Target, a BrnT family toxin from Methylobacteriaceae: MDFEFDPAKDARVRAQRGFGFADAVAIFAGPVLERRDTRQEYGEVRIIATGQARGVFYTVVYTDRGAVRRIITAWPANEKERAAWHASR

Starting minibinder, 90 residues: QLEFKESPYASEEEQRKAIEKVKKFLEKNGYTPTRAALVAPDPDGDPALDFEVQLDNGEIAFFLLPTESGSIYLRVDGKNYSLDENGKLQ

This is the structural model for those sequences.
Amino acid sequence: MDFEFDPAKDARVRAQRGFGFADAVAIFAGPVLERRDTRQEYGEVRIIATGQARGVFYTVVYTDRGAVRRIITAWPANEKERAAWHASR
Amino acid sequence: QLEFKESPYASEEEQRKAIEKVKKFLEKNGYTPTRAALVAPDPDGDPALDFEVQLDNGEIAFFLLPTESGSIYLRVDGKNYSLDENGKLQ
Repeated sequence: MDFEFDPAKDARVRAQRGFGFADAVAIFAGPVLERRDTRQEYGEVRIIATGQARGVFYTVVYTDRGAVRRIITAWPANEKERAAWHASR
Repeated sequence: QLEFKESPYASEEEQRKAIEKVKKFLEKNGYTPTRAALVAPDPDGDPALDFEVQLDNGEIAFFLLPTESGSIYLRVDGKNYSLDENGKLQ
């Protein structure tokens, strides 16, 4: 699985949230809880995924473009997202 | 319990309410917020709203309103906080 993202967005997330997309995509090496992103109409399918990497829970928004997964954004999972992940196991 | 919002951005009122919650949390924790401003739009059109909050000590806090839930993700002084729809730490 190859990942891509906007480098300027990644830099902003690093500055503002204390992690980068390279840290967040590590969740895809293990179990993830996914749902369709219906916050708006995007003209493409976007997925919201919650998972764990190195003891940290992330929620990642992505869209697949052929063999490449584009990372749109990511945030630290909140308690509700972590609880849903645990319940799905 | 929060429902998915019908627009790509929170309403102006919702944004004001989120800023108020963050300001109250920051004040309770010994910070003095002086202004808040929305950061530039997402390059891929993600509806989450990023804000910068200037503090009187010259530092900047950041918060994110992802618009999927009422949760607010706040970072200040190298620490991350998650606030629920009522502004309470979760």

The target site is rich in positive side chains, including K9, R12, R17, R35, R39 and R70, and also presents the aromatic W75. The binder meets it with an acidic loop around positions 42–47, a second loop around 66–71, and several strands. All structures and binding outcomes here are model predictions, not experimental findings.

## Step 1: D42T/A48V

Is the D42T/A48V variant a stronger binder than the starting design, our first reference?

Prediction: No, weaker. In the acidic loop, threonine still touches target K9 but cannot keep aspartate's salt bridge, while V48 reaches target W75. The lost charge may outweigh the new hydrophobic contact, though neither edit is isolated.

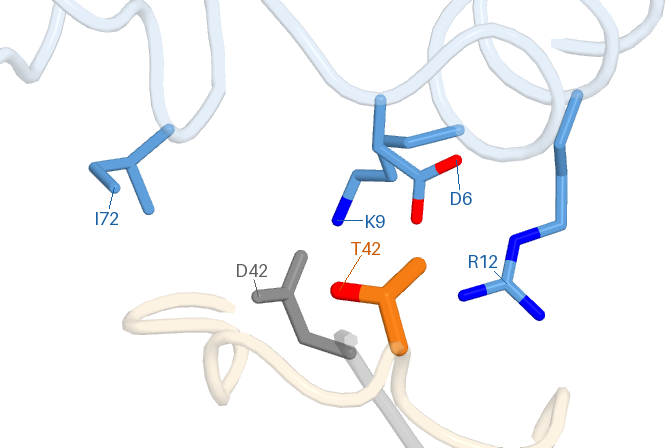
D42T near target D6, K9, R12 and I72, with the old side chain gray, the new one orange and target residues blue. Throughout, dashed lines are the polar contacts of just the one model drawn; the description keeps to bonds found in a majority of the models.

## Step 2: P43N/S82N

Is P43N/S82N likely to strengthen binding?

Prediction: No, it probably weakens it. Loop residue P43 rests against target D6 and K9, whereas asparagine only grazes D6. Strand residue N82 meets target N78, but binder D46 trades its salt bridge from target R39 to K9. Proline may help hold the loop's shape.

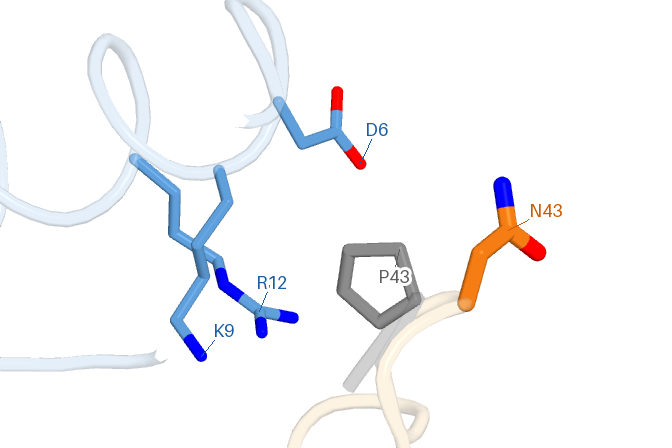
P43N near target D6, K9 and R12.

## Step 3: Y73N

True or false: Y73N strengthens binding to the target.

Prediction: True, binding improves, and Y73N enters the reference. The strand's tyrosine lies against target W75, P76 and N78 and hydrogen-bonds to N78 and E81; asparagine only brushes W75 and P76. However, binder N80 gains a hydrogen bond to the target R17 backbone, and binder E68 escapes the like charge of target E81. A smaller residue may let the sheet settle better.

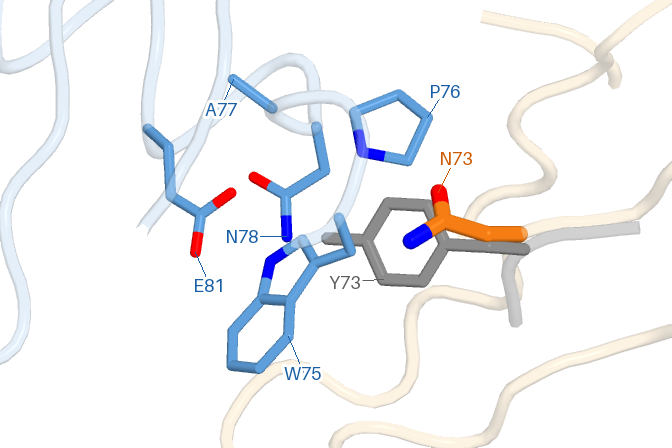
Y73N near target W75, P76, N78 and E81.

## Step 4: P41W/D42W

Does P41W/D42W damage the interface?

Prediction: Yes, binding likely suffers greatly. W41 finds no lasting partner, and W42 leans on target K9 and R12 without the K9 salt bridge. Binder V39 and A40 also lose target R12, suggesting that the bulky pair distorts the loop.

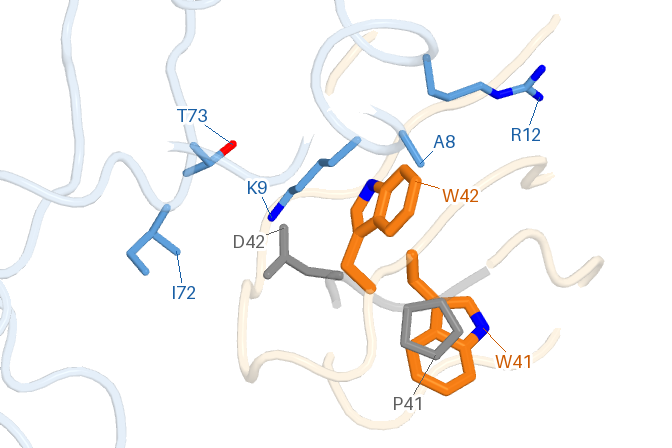
P41W/D42W near target K9, R12 and I72.

## Step 5: E68W

Were the binder to carry E68W, how would it fare?

Prediction: Likely worse than the reference. In the second loop, tryptophan spreads across target R35, R39, I48 and W75 and hydrogen-bonds to E81. That broad contact apparently fails to repay the loss of glutamate's salt bridge with target R35.

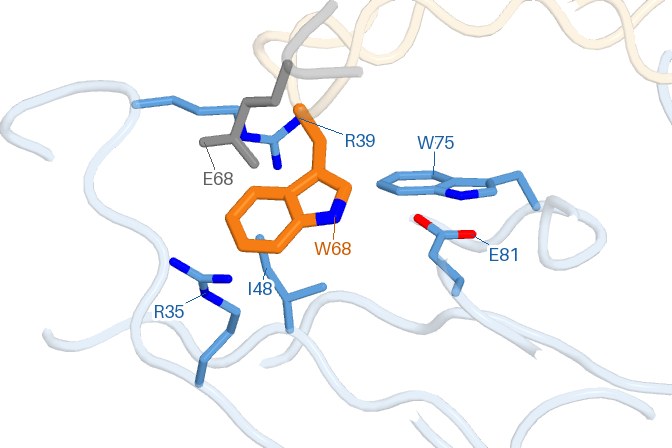
E68W near target R35, R39, I48, W75 and E81.

## Step 6: K23V

Evaluate K23V: better binder, worse binder, or equivalent?

Prediction: Worse binder. Neither residue at this helix position steadily touches the target, so contacts do not explain the result. Valine's low helix propensity might contribute.

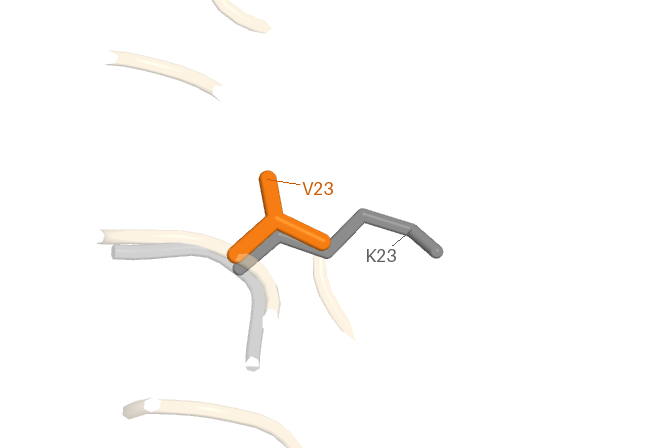
K23V, with no target residue close enough to draw.

## Step 7: F62S

Is the F62S variant a stronger binder than the reference?

Prediction: No, weaker. This strand position still touches target Q16, but serine offers much less surface than an aromatic ring, which may loosen the fit. Binder P47 also loses contact with target Q40.

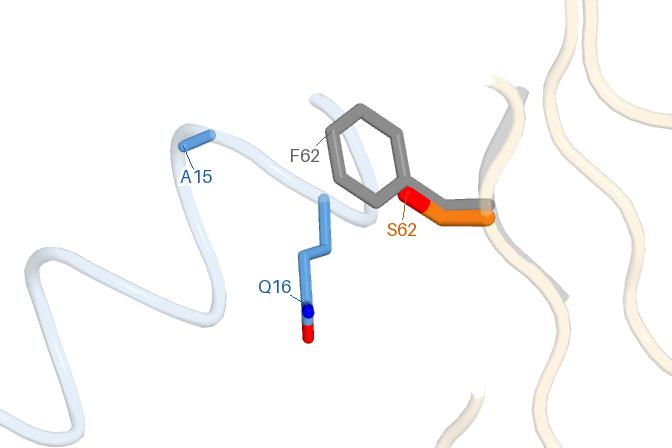
F62S near target A15 and Q16.

## Step 8: E52N

Is E52N likely to strengthen binding?

Prediction: No, it probably weakens it sharply. Both residues merely skim target Q16 from their strand, so direct contacts explain little. Binder A40 loses its backbone hydrogen bond to target R12, and removing a negative charge may reduce attraction to this positive site.

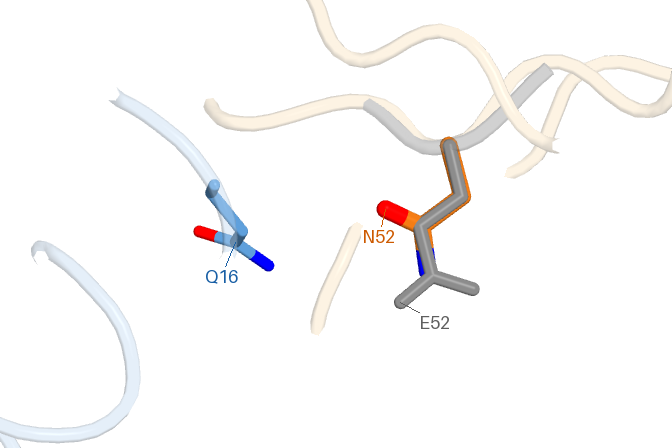
E52N near target Q16.

## Step 9: E68N/R75Y

True or false: E68N/R75Y strengthens binding to the target.

Prediction: False; binding gets much weaker. N68 gives up the salt bridge to target R35 and the contact with R39. On the strand, Y75 keeps target R17 and G18 and adds Q16. The result fits a useful charge at 68, as in step 5, but R75Y may share the blame.

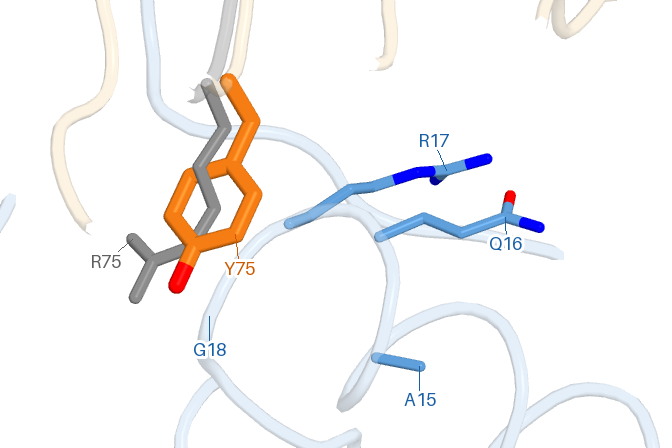
R75Y near target Q16, R17 and G18.

## Step 10: D44E/T67P

Does D44E/T67P damage the interface?

Prediction: No, binding likely holds about level, and the reference stays. E44 retains the salt bridge to target R70 and backbone hydrogen bond to R46, while P67 settles against target R39 and W75. The binder shifts, and its V39 and A40 lose target R12, so gains and losses may cancel.

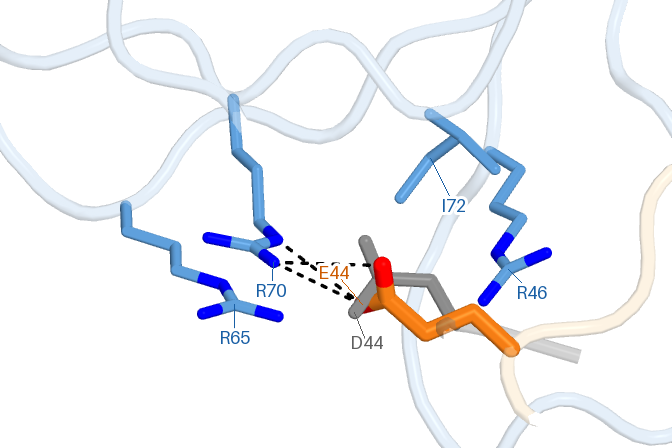
D44E near target R46, R65, R70 and I72.

## Step 11: V39L/D44E

Were the binder to carry V39L/D44E, how would it fare?

Prediction: Likely better than the reference, and both loop edits carry forward. L39 leaves target R12 for a glancing contact with Q16. E44 keeps its links to target R46 and R70 but approaches the negative D6. These contacts do not explain the gain, and neither edit can take sole credit.

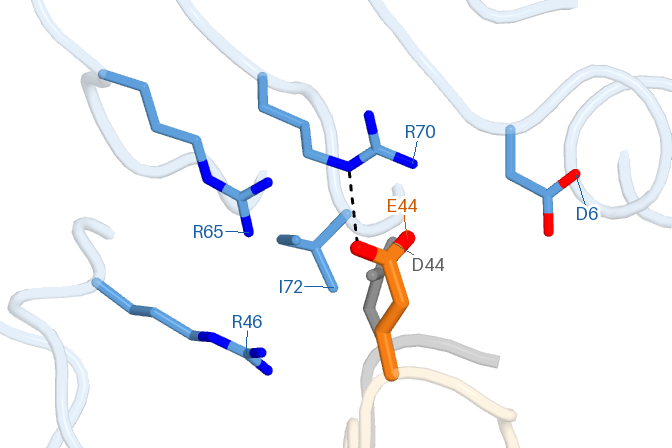
D44E near target D6, R46, R65, R70 and I72.

## Step 12: P43Y/R75E

Evaluate P43Y/R75E: better binder, worse binder, or equivalent?

Prediction: Much worse binder. In the reference, P43 lightly touches target D6 and R12, and R75 lies along target R17 and G18. The variant cannot be placed reliably on the target, so its contacts are unknown. Losing either loop rigidity or the strand contact could matter.

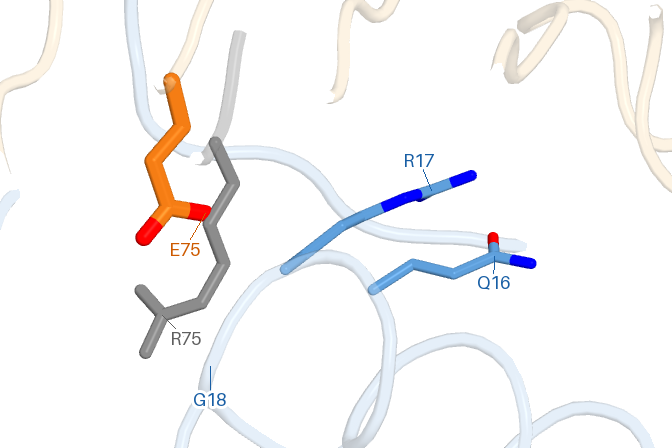
R75E near target Q16, R17 and G18.

## Step 13: Q54Y

Is the Q54Y variant a stronger binder than the reference?

Prediction: Yes, stronger, and Q54Y is kept. Neither residue makes lasting target contact, so the interface offers no explanation. Tyrosine suits strands and may stabilize the binder's sheet.

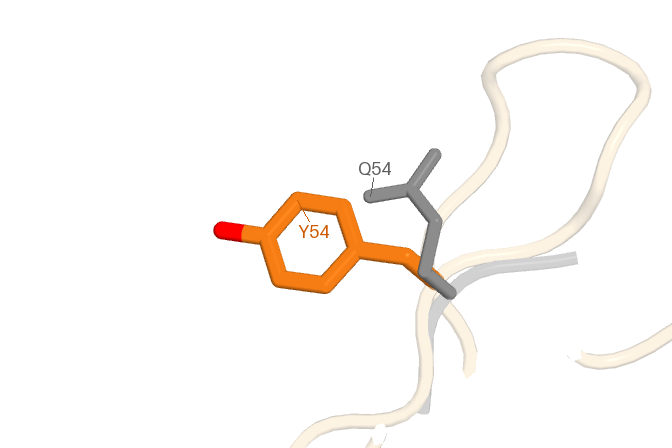
Q54Y, with no target residue close enough to draw.

## Step 14: D42Q/G45F

Is D42Q/G45F likely to strengthen binding?

Prediction: No, it probably weakens it severely. Glutamine removes the charge that pairs with target K9, and phenylalanine replaces a loop glycine that skirts target Q40, Y42 and R46. No dependable bound arrangement emerges, so lost attraction and crowding are only plausible causes.

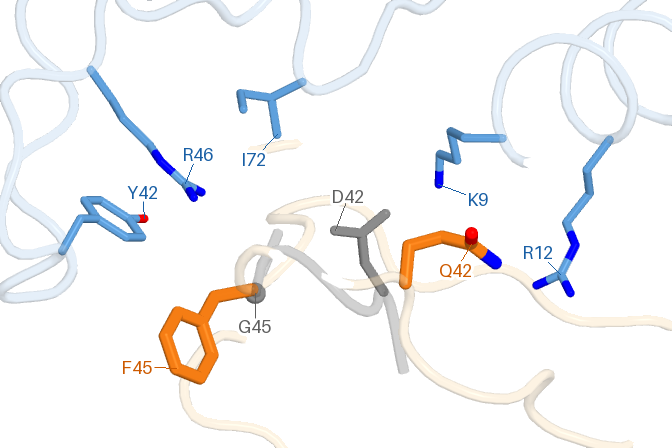
D42Q/G45F near target K9, R12, Y42 and R46.

## Step 15: S71V/N73W

True or false: S71V/N73W strengthens binding to the target.

Prediction: False; binding gets far weaker. Valine still touches target N78 but lacks serine's hydrogen bond to it. W73 exchanges a hydrogen bond to the target P76 backbone for contact with R17 and P76. Together with step 3, this suggests that large rings suit position 73 poorly, though S71V may contribute.

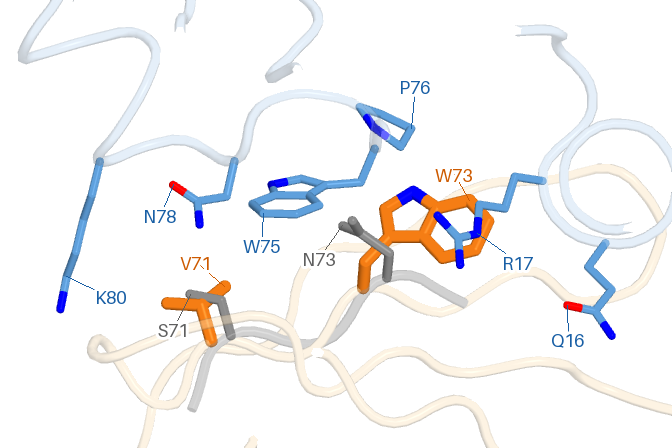
S71V/N73W near target R17, W75, P76 and N78.

## Step 16: A48Q

Does A48Q damage the interface?

Prediction: Yes, binding likely suffers. The loop's alanine hardly reaches target R39, whereas glutamine hydrogen-bonds to target T73. Meanwhile, binder S71 loses its hydrogen bond to target N78, so accommodating the longer side chain may disturb the fit elsewhere.

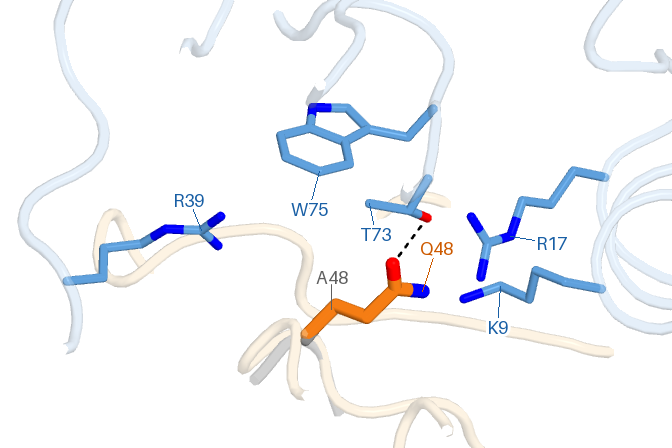
A48Q near target R39, T73 and W75.

## Step 17: P66V

Were the binder to carry P66V, how would it fare?

Prediction: Likely far worse than the reference. Valine preserves contact with target W75, but the backbone hydrogen bond to target R39 disappears. Proline's ring probably holds the second loop in the shape that bond requires.

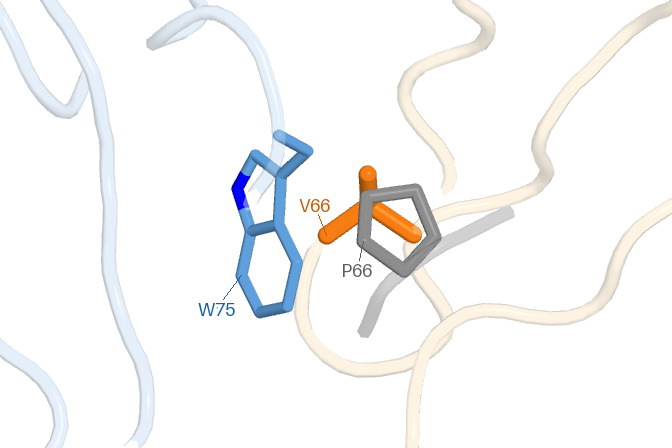
P66V near target W75.

## Step 18: F62N

Evaluate F62N: better binder, worse binder, or equivalent?

Prediction: Worse binder. Asparagine still meets target Q16, and binder L39, A40 and D50 gain contacts with target R12. As with serine, a small polar residue seems a poor substitute for the ring, whether against the target or within the binder's fold.

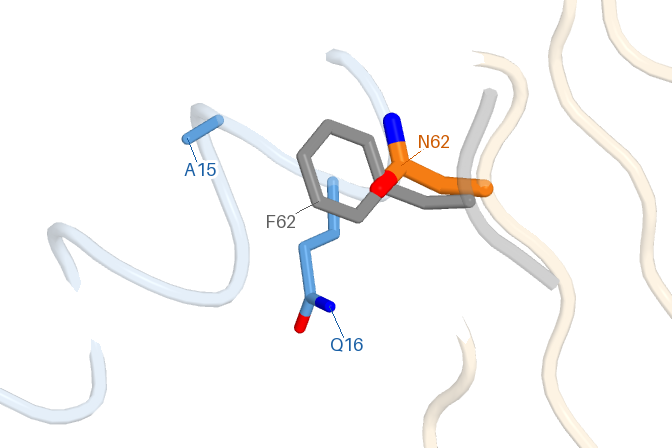
F62N near target A15 and Q16.

## The overall best design

The best design carries V39L/D44E/Q54Y/Y73N. It is predicted to bind far better than the start, with a confidently modelled interface.

Final sequence: QLEFKESPYASEEEQRKAIEKVKKFLEKNGYTPTRAALLAPDPEGDPALDFEVYLDNGEIAFFLLPTESGSINLRVDGKNYSLDENGKLQ

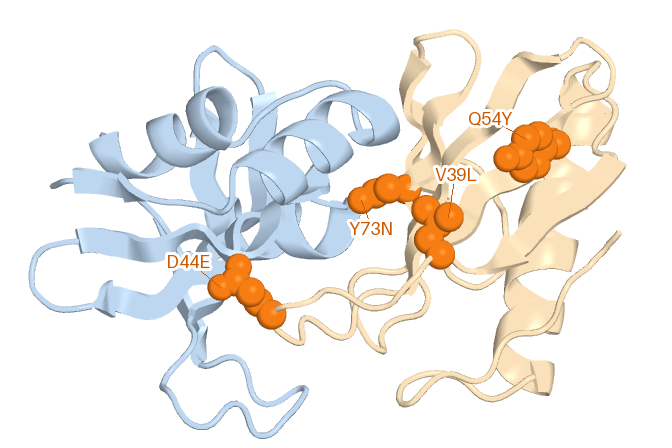
The final complex, with the target pale blue, the binder pale orange and side chains that differ from the start as orange spheres.

## What does this target want from a binder?

The predictions favor acidic residues facing the target's positive ones: binder D42, E44, D46 and D50 pair with target K9, R70, R39 and R17, respectively. They also favor keeping binder E52 and E68, although neither is a main contact in the final complex.

Shape appears to matter alongside charge. Binder P47 fits against target R39, Q40 and Y42, and binder P66 against target R39 and W75. On the strands, the favored design keeps an aromatic F62 against target Q16, with L64 and R75 along target R17. Small polar residues suit binder positions 71 and 73, which hydrogen-bond to target N78 and the P76 backbone. Away from the interface, binder Y54 and K23 are favored.

The predictions argue against aromatic bulk at binder 68 or 73, enlarging A48, and replacing P66. Paired edits also caution against neutralizing D42 or putting large rings in the acidic loop. Added contacts alone are a poor guide to predicted binding here.